How do you get a small helical protein to settle on a surface where acidic, basic and greasy side chains lie close together? Covering hydrocarbon is usually favorable, but stripping water from a charged group is costly unless that group finds a partner. That was the problem posed by a patch of helices and loops on uridylate kinase from Aciduliprofundum. Every structure and binding outcome here was computed by a predictive model, and none was measured.

Here is the target: MAVISLGGSIVCGDNIDFNYIFSFRKFLEEQSKNDKIFLVVGGGKIARDYISMASKLGMNEFLQDRIGIMASRINASLFLGNYSYPKVADNVEEAVIASGSYPVVLMGGTEPGHTTDAVSLLIAERIGERRVINMTSVGGVYDKDPRKYKDAKIIRRMSYRKAQEMFLSRDMDAGLNLPFDLVSIKIAERSKIEICIMGKSIEDLKKAMLNGECKGTIIGITND

And here is the starting design, a 63-residue minibinder: HDDDEISEEERASLDKRMKRLLALLLDDGDLELAGRFFRAFRRAPPRQRAAVIERYARARRAR

Predicted starting complex, target first:
Amino acid sequence: MAVISLGGSIVCGDNIDFNYIFSFRKFLEEQSKNDKIFLVVGGGKIARDYISMASKLGMNEFLQDRIGIMASRINASLFLGNYSYPKVADNVEEAVIASGSYPVVLMGGTEPGHTTDAVSLLIAERIGERRVINMTSVGGVYDKDPRKYKDAKIIRRMSYRKAQEMFLSRDMDAGLNLPFDLVSIKIAERSKIEICIMGKSIEDLKKAMLNGECKGTIIGITND
Amino acid sequence: HDDDEISEEERASLDKRMKRLLALLLDDGDLELAGRFFRAFRRAPPRQRAAVIERYARARRAR
Repeated sequence: MAVISLGGSIVCGDNIDFNYIFSFRKFLEEQSKNDKIFLVVGGGKIARDYISMASKLGMNEFLQDRIGIMASRINASLFLGNYSYPKVADNVEEAVIASGSYPVVLMGGTEPGHTTDAVSLLIAERIGERRVINMTSVGGVYDKDPRKYKDAKIIRRMSYRKAQEMFLSRDMDAGLNLPFDLVSIKIAERSKIEICIMGKSIEDLKKAMLNGECKGTIIGITND
Repeated sequence: HDDDEISEEERASLDKRMKRLLALLLDDGDLELAGRFFRAFRRAPPRQRAAVIERYARARRAR
């Protein structure tokens, strides 16, 4: 089984990336012959644009979160096919049940307060899977801001505690985007689920599924 | 409005208060409320961030 969180910015940056989605759909069709896949898709630019408009209209944060959930589900719908459960599952329990009959199950967001990364970890927790793969535009966690320092390097492995410390020590206005959220780290920690953060490469995803190789950052149990 | 910006000192104070409340929510085990708080704080204009902190502090006390 594989549990994959696909960052919405990969699907929809400035524009919807047809070629990437087409390639990913071919990957799902082929890989589903030998494996069960949960794919959770983020909202990307569609979510940001609609949330920005909702904010300007004076809508509260709960309603803004619900709009983001709908946007992520629209993006997830682009991956439906003959290989999948024929709808974007509404919640984790539906997704797990559907996986009994379908090799691919698509999800977006579910509840305010949970990112799509958190949804992937809730799925893994429910099915007893010990790893999730987070595909992000950043590709990993950097030791310093790569926009300021050309010698910035991806940290290959870190503990849940180190990830939490890094999150809590970052200024809100720092130039470094962290490719994880604190809720996700807490879910992963409580169930001892390893997070592989990587970029958008479908070939790297195939390697991670085949042999556990992670080209980006692993967040998990470490003896440091 | 031209008063939407806040000073560096005010921003640092708000970040410290935000991190304190977030730590409390995480210690409570209320991951849903913690996640909602953080997202609301990040989205809020700087001048509204103190109100976000107080709203979620109130929600925590009411649990």

At each step, a script made a few replacements in the best design so far, which I'll call the incumbent. Residues belong to the binder unless I assign them to the target.

## Step 1: L31I/R39E

We began in helix 2 with L31I/R39E, and predicted affinity stayed about the same. One replacement reshaped a hydrophobic side chain and the other reversed a charge. Neither the starting design nor this variant could be placed reliably on the target, so the start remained the incumbent.

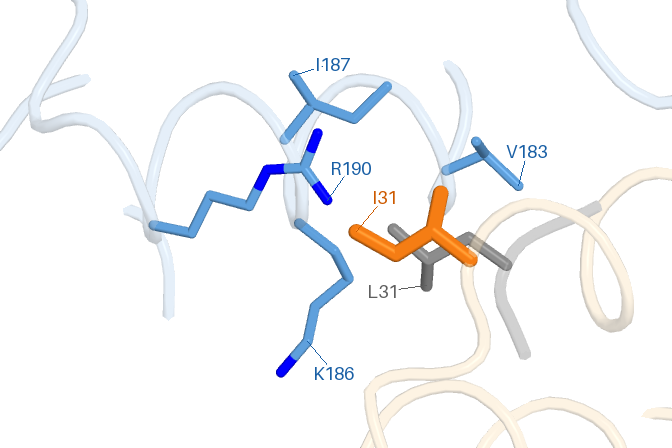
L31I with target V183, K186, I187 and R190; close-ups show the old side chain in gray, the new one in orange and target residues in blue. In every panel, a dashed line is a polar contact in that particular model; only those that persist from model to model count as bonds in the text.

## Step 2: K19F/R43K

Next came K19F/R43K, which was expected to hurt. Helix 1 exchanged a positive charge for an aromatic ring, while helix 2 swapped one basic residue for another. With no trustworthy pose on either side, contacts could not explain the decrease, and the variant was dropped.

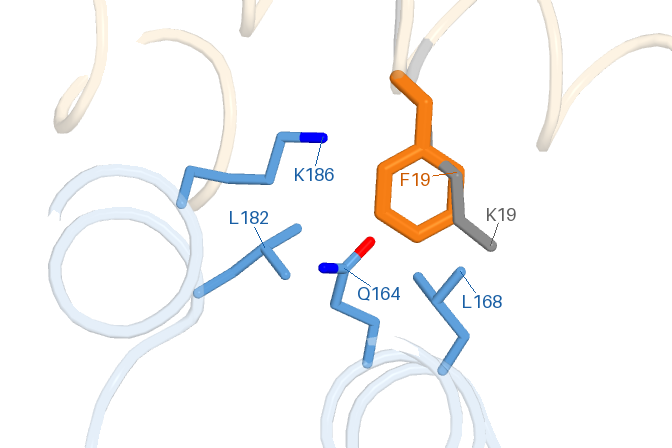
K19F with target Q164, L168, L182 and K186, the old binder laid onto the new pose.

## Step 3: A23V/E32L/R42H

With A23V/E32L/R42H, predicted affinity increased, and we had a new incumbent with a definite pose. V23 in helix 1 rested against target L168. In helix 2, L32 lay along target E111, G113 and H114, and H42 met target M172.

Consider position 32. A glutamate there would have faced the target's own E111, so leucine plausibly removed a repulsion while adding nonpolar surface. The replacements arrived together, though, and I can't divide the credit.

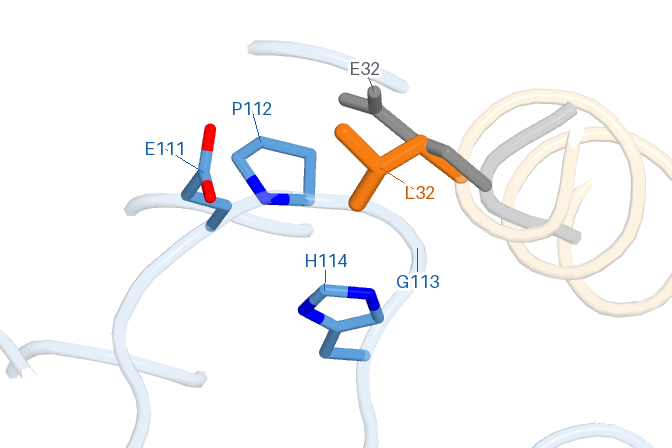
E32L with target E111, P112, G113 and H114.

## Step 4: D15E/L31V

D15E/L31V brought a large decrease in predicted affinity and was discarded. In the incumbent, D15 of helix 1 only grazed target R170 and M172, while L31 nestled against target K186 and I187. The variant had no dependable pose. Valine may have been too short to reach that target helix, although the longer acid could also have contributed.

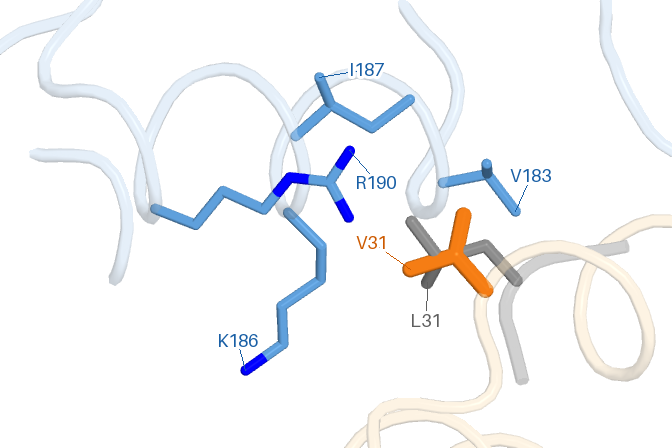
L31V with target V183, K186, I187 and R190.

## Step 5: R39N/H42R

R39N/H42R, both in helix 2, was expected to help, and it became the incumbent. Oddly, the local contacts thinned. The salt bridge from R39 to target D65 gave way to a light touch from asparagine, and R42 merely brushed target M172, where histidine had packed.

Over in helix 1, M18 gained contact with target M172, although D15 moved near the like charge of target D171. Perhaps the binder sat better overall; the contacts offered no clean explanation.

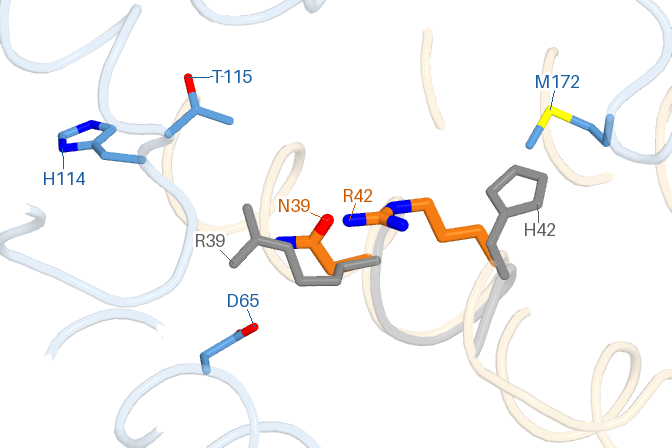
R39N/H42R with target D65, H114, T115 and M172.

## Step 6: F41N/R55E/Y56R

Predicted affinity decreased sharply with F41N/R55E/Y56R, so the incumbent stayed. Helix 3 had held target E61 through a salt bridge from R55 and a hydrogen bond from Y56, while F41 in helix 2 skimmed target M172. Afterward the pose was uncertain. Pointing a glutamate at a glutamate was one likely cost, and losing the aromatic rings may have disturbed the binder's own packing.

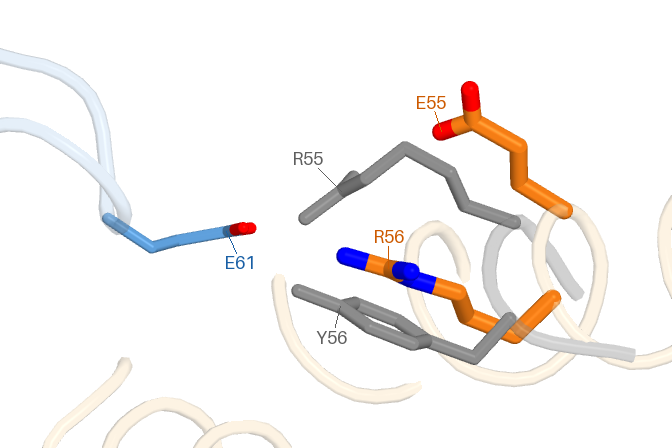
R55E/Y56R with target E61, the variant laid onto the earlier design's pose.

## Step 7: V23I/F38H/R43H

V23I/F38H/R43H was expected to hurt badly and was not kept. I23 still touched target L168. H38 in helix 2 kept the phenylalanine's contact with target F167 but lost target M172. H43 stayed against target I51 without the arginine's salt bridge to target D65. Histidine is more polar than phenylalanine, shorter than arginine and mostly uncharged, so it may have served poorly in both roles.

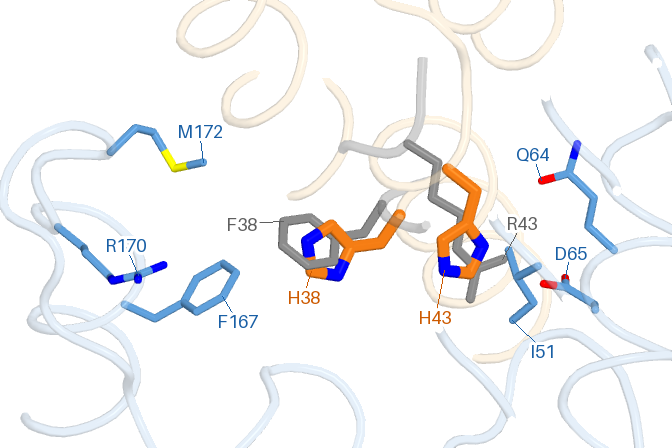
F38H/R43H with target I51, Q64, D65, F167, R170 and M172.

## Step 8: R36K/R43M

What about R36K/R43M, in helix 2? Predicted affinity decreased greatly, and the incumbent stood. K36 preserved the contact with target P112, and M43 the one with target I51. But the salt bridge to target D65 disappeared again, and a new hydrogen bond from N39 to that aspartate apparently could not compensate. Together with the previous step, this suggested that position 43 needed its charge as well as its hydrocarbon stem.

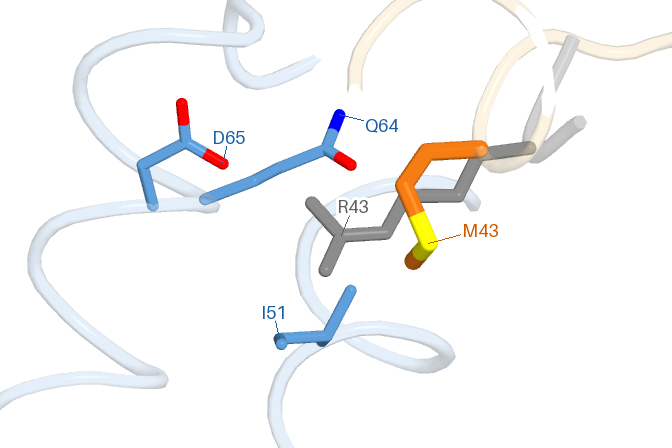
R43M with target I51, Q64 and D65.

## Step 9: L31F/R55A/Y56F

L31F/R55A/Y56F left predicted affinity essentially level and did not displace the incumbent. F31 kept target K186 and I187 and spread onto target V183 and R190, while N39 gained a hydrogen bond to target D65. Helix 3 gave up its salt bridge and hydrogen bond to target E61, though F56 still leaned on it. Gains may have offset losses, or neither may have mattered much.

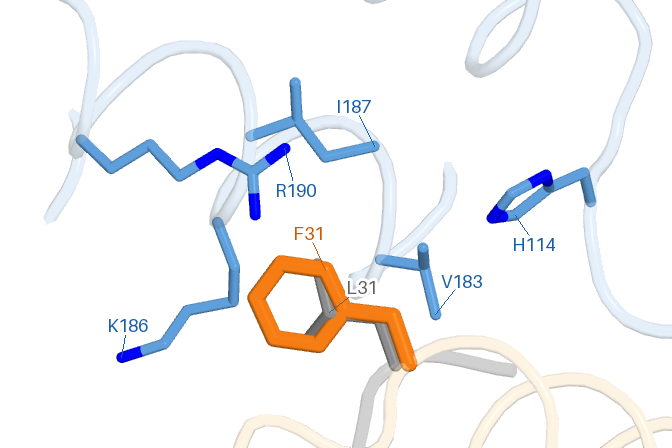
L31F with target H114, V183, K186, I187 and R190.

## Step 10: L31I/F38L

For L31I/F38L, the prediction was a steep decrease in affinity, and both were rejected. Leucine's close fit against target K186 and I187 became a scatter of glancing contacts from I31 to target G113, H114, V183, I187 and R190. L38 retained target F167 but lost target M172. Both positions stayed hydrophobic, so I infer that shape mattered too: isoleucine branches nearer the backbone, and leucine lacks phenylalanine's broad face.

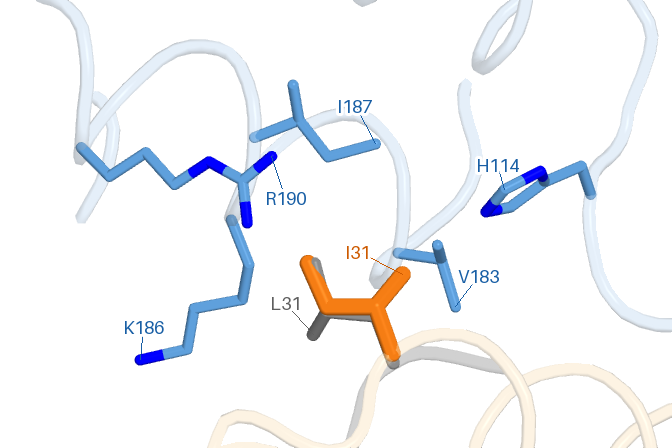
L31I with target H114, V183, K186, I187 and R190.

## Step 11: R11Y/K19R/L32Q

R11Y/K19R/L32Q was expected to hurt, and it went no further. In helix 1, Y11 lost the arginine's salt bridge to target D173, and the bridge from R49 in helix 3 went too. R19 reproduced the lysine's hydrogen bonds to the backbone of target L168 and R170. Q32 hydrogen-bonded to target E111 and the backbone of target P112, but no longer covered target G113 and H114. Those new bonds, which must compete with water, seemingly did not repay the losses.

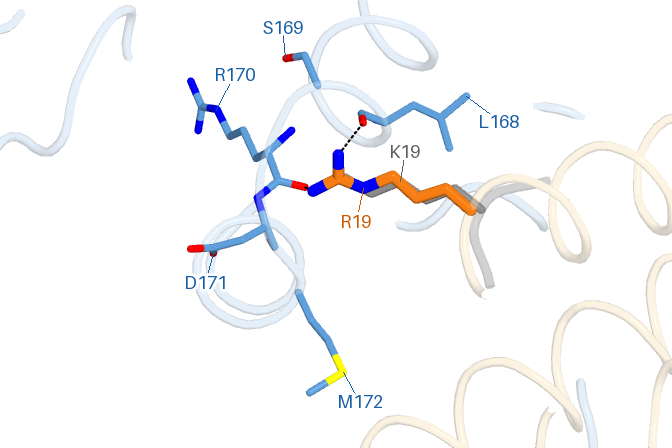
K19R with target L168, S169, R170, D171 and M172.

## Step 12: M18F/L31K

After M18F/L31K, predicted affinity decreased heavily, leaving the incumbent in place. M18 had lain against target M172, and L31 against target K186 and I187; now no clear pose emerged. Lysine would have brought a positive charge near target K186 and R190, a plausible repulsion, though the ring at 18 was not tested alone.

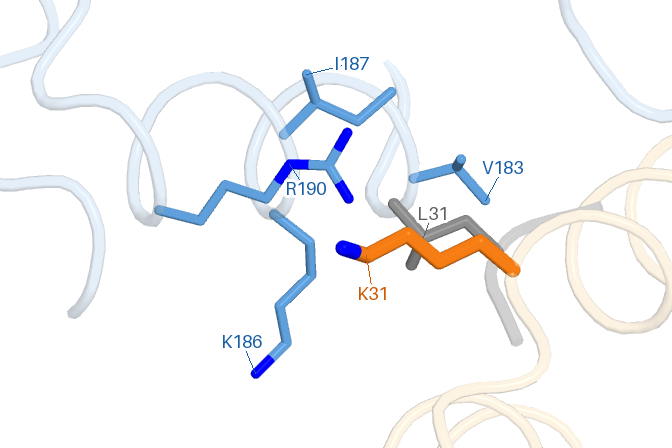
L31K with target V183, K186, I187 and R190.

## Step 13: K19V/L32K

The pair K19V/L32K was expected to hurt severely and was set aside. The binder again lacked a reliable placement. Valine's side chain could not supply the hydrogen bonds that K19 had made to the backbone of target L168 and R170. You might have thought K32 would suit target E111, but any such attraction failed to rescue this combination.

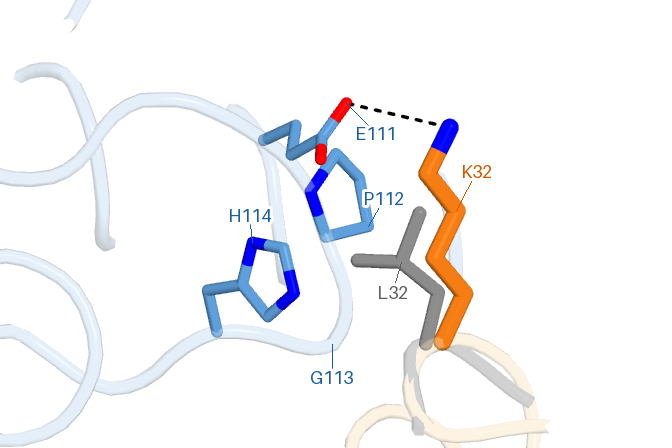
L32K with target E111, P112, G113 and H114.

## Step 14: L26W/G35S

L26W/G35S produced a large decrease in predicted affinity, and the incumbent held. L26 in helix 1 had fitted against target L182 and K186, while G35 in helix 2 just reached target G113 and V183. Where even glycine touches the target, there may be little room for a side chain. Both replacements added bulk, so crowding could explain why the pose became unresolved.

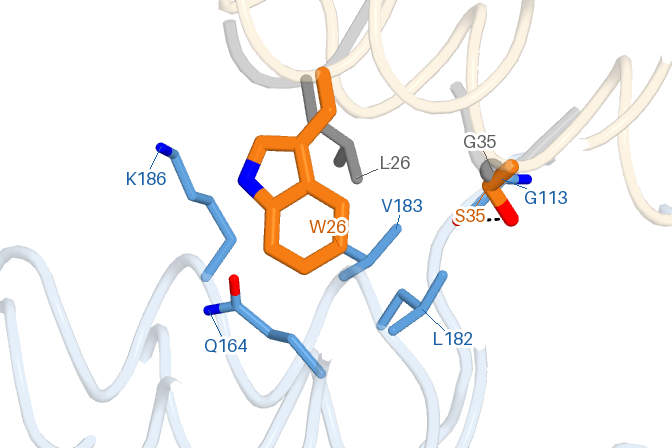
L26W/G35S with target G113, Q164, L182, V183 and K186.

## Step 15: M18R/L32A

Predicted affinity decreased with M18R/L32A, so neither was carried forward. R18 still lay against target M172, but A32 made only faint contact with the target loop from E111 to H114. R11 and D15 also lost packing against target D173 and M172, respectively. Alanine was probably too small to cover the loop as leucine had, though the changes along helix 1 may have shared the blame.

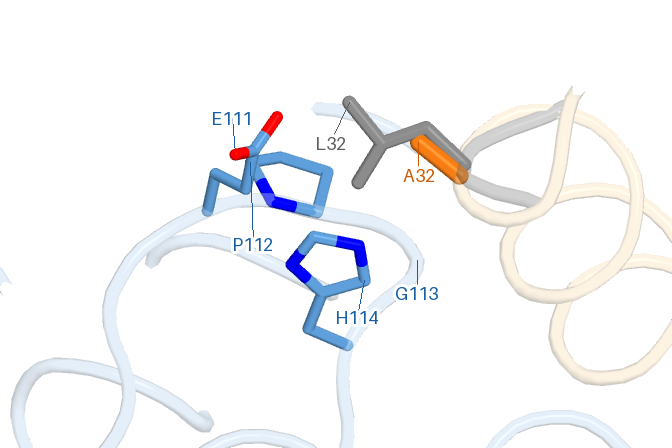
L32A with target E111, P112, G113 and H114.

## Step 16: L26F/L31W

Then came L26F/L31W, which was expected to hurt and was dropped. Each ring kept its leucine's partners, with F26 adding target V183 and W31 adding target R190. Farther away, however, V23 came off target L168 and R11 stopped packing against target D173. The extra bulk may have nudged helix 1 out of position.

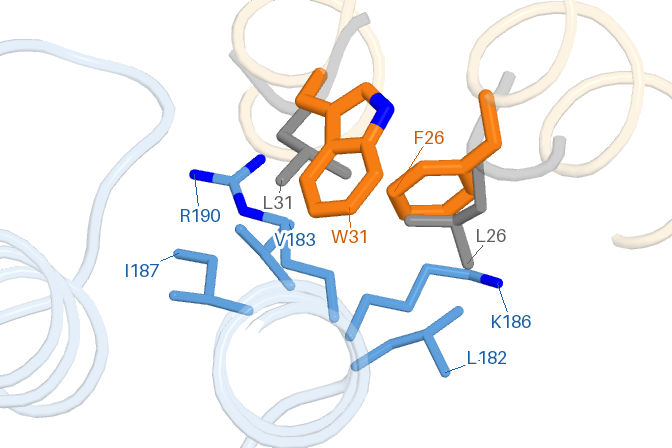
L26F/L31W with target L182, V183, K186, I187 and R190.

## Step 17: L26F/F38W

With L26F/F38W, predicted affinity decreased and the incumbent remained. F26 again added target V183, and W38 kept target F167 and M172, but M18 lost its hold on that methionine. The larger indole might have competed with M18 for space. Equally, L26F was common to this step and the previous one, so it was also a suspect.

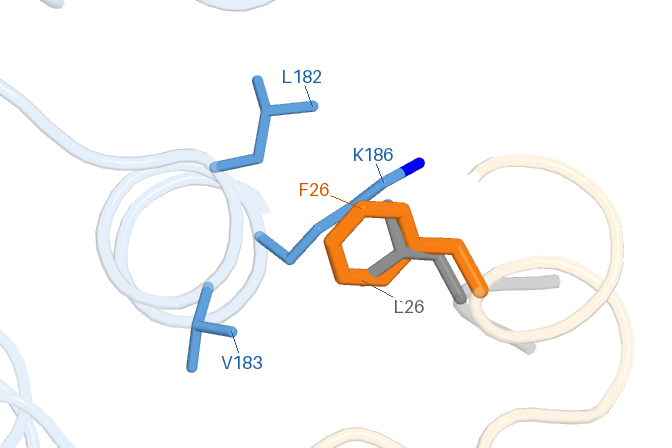
L26F with target L182, V183 and K186.

## Step 18: M18Y/R42H

M18Y/R42H brought a large increase in predicted affinity and became the incumbent. Y18 took over the contact with target M172, while the restored H42 settled against target L176. R11 and L14 now also pressed on target M172, and L22 met target F167. In exchange, F38 left target M172, and R11 lost packing against target D173 while keeping the salt bridge.

Helix 1 seemed to fit more closely around the target loop. Histidine had been removed in the favorable fifth step, so either tyrosine drove this gain or histidine's value depended on its neighbors.

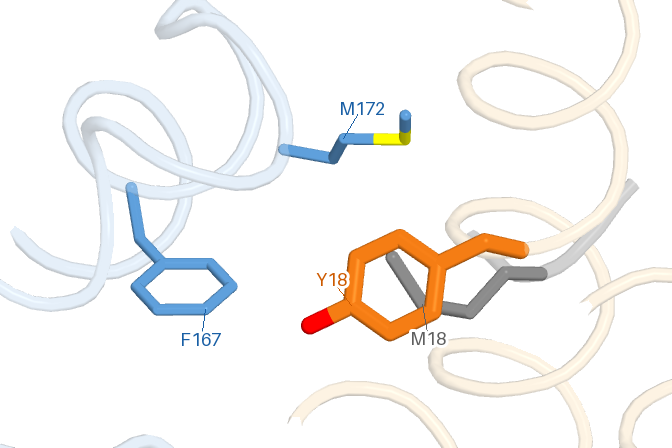
M18Y with target F167 and M172.

## The design and its interface

That incumbent was the best design overall. It carried M18Y/A23V/E32L/R39N/R42H, with a confidently modelled interface and far higher predicted affinity than the start.

Here is its sequence: HDDDEISEEERASLDKRYKRLLVLLLDDGDLLLAGRFFNAFHRAPPRQRAAVIERYARARRAR

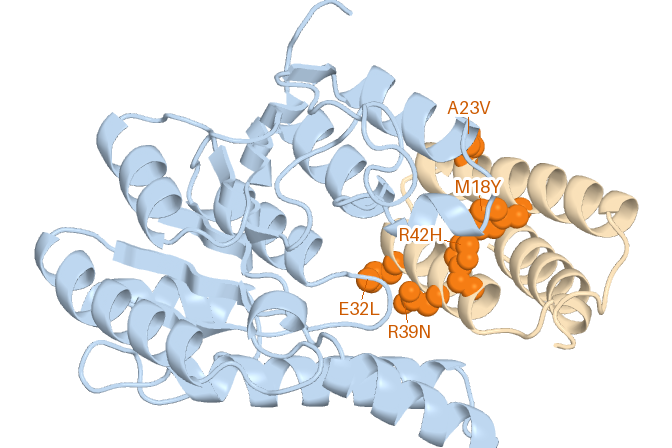
The whole final complex, with the target in pale blue, the binder in pale orange and side chains that differ from the start as orange spheres.

So what did this target want? Because replacements always came in groups, the preferences at single positions are inferences.

First, the predictions favored nonpolar cover. Y18, L14 and F41 gathered around target M172, L22 and F38 met target F167, V23 met target L168, and F38 and H42 shared target L176. Leucines at 26 and 31 suited the target helix around V183 and K186, and leucine at 32 suited the target loop around G113, with little glycine nearby at 35.

Second, they favored long, basic side chains at polar sites: R43 at target D65, R11 and R49 at target D173, and K19 at the backbone of target L168 and R170. N39 also hydrogen-bonded to target D65, and the acidic D27 paired with target K186. The polar contacts of R55 and Y56 with target E61 looked more negotiable, at least alongside F31.

Finally, the predictions disfavored combinations that removed the charge at 11, 19 or 43, reversed it at 55, replaced F38, enlarged 26 or 35, or made 32 small or polar. At 31, phenylalanine was tolerated in one combination, whereas valine, isoleucine, lysine and tryptophan each appeared in variants with lower predicted affinity. Above all, they favored hydrophobic side chains of a fitting size and shape, with the charged partners of target D65 and D173 left in place.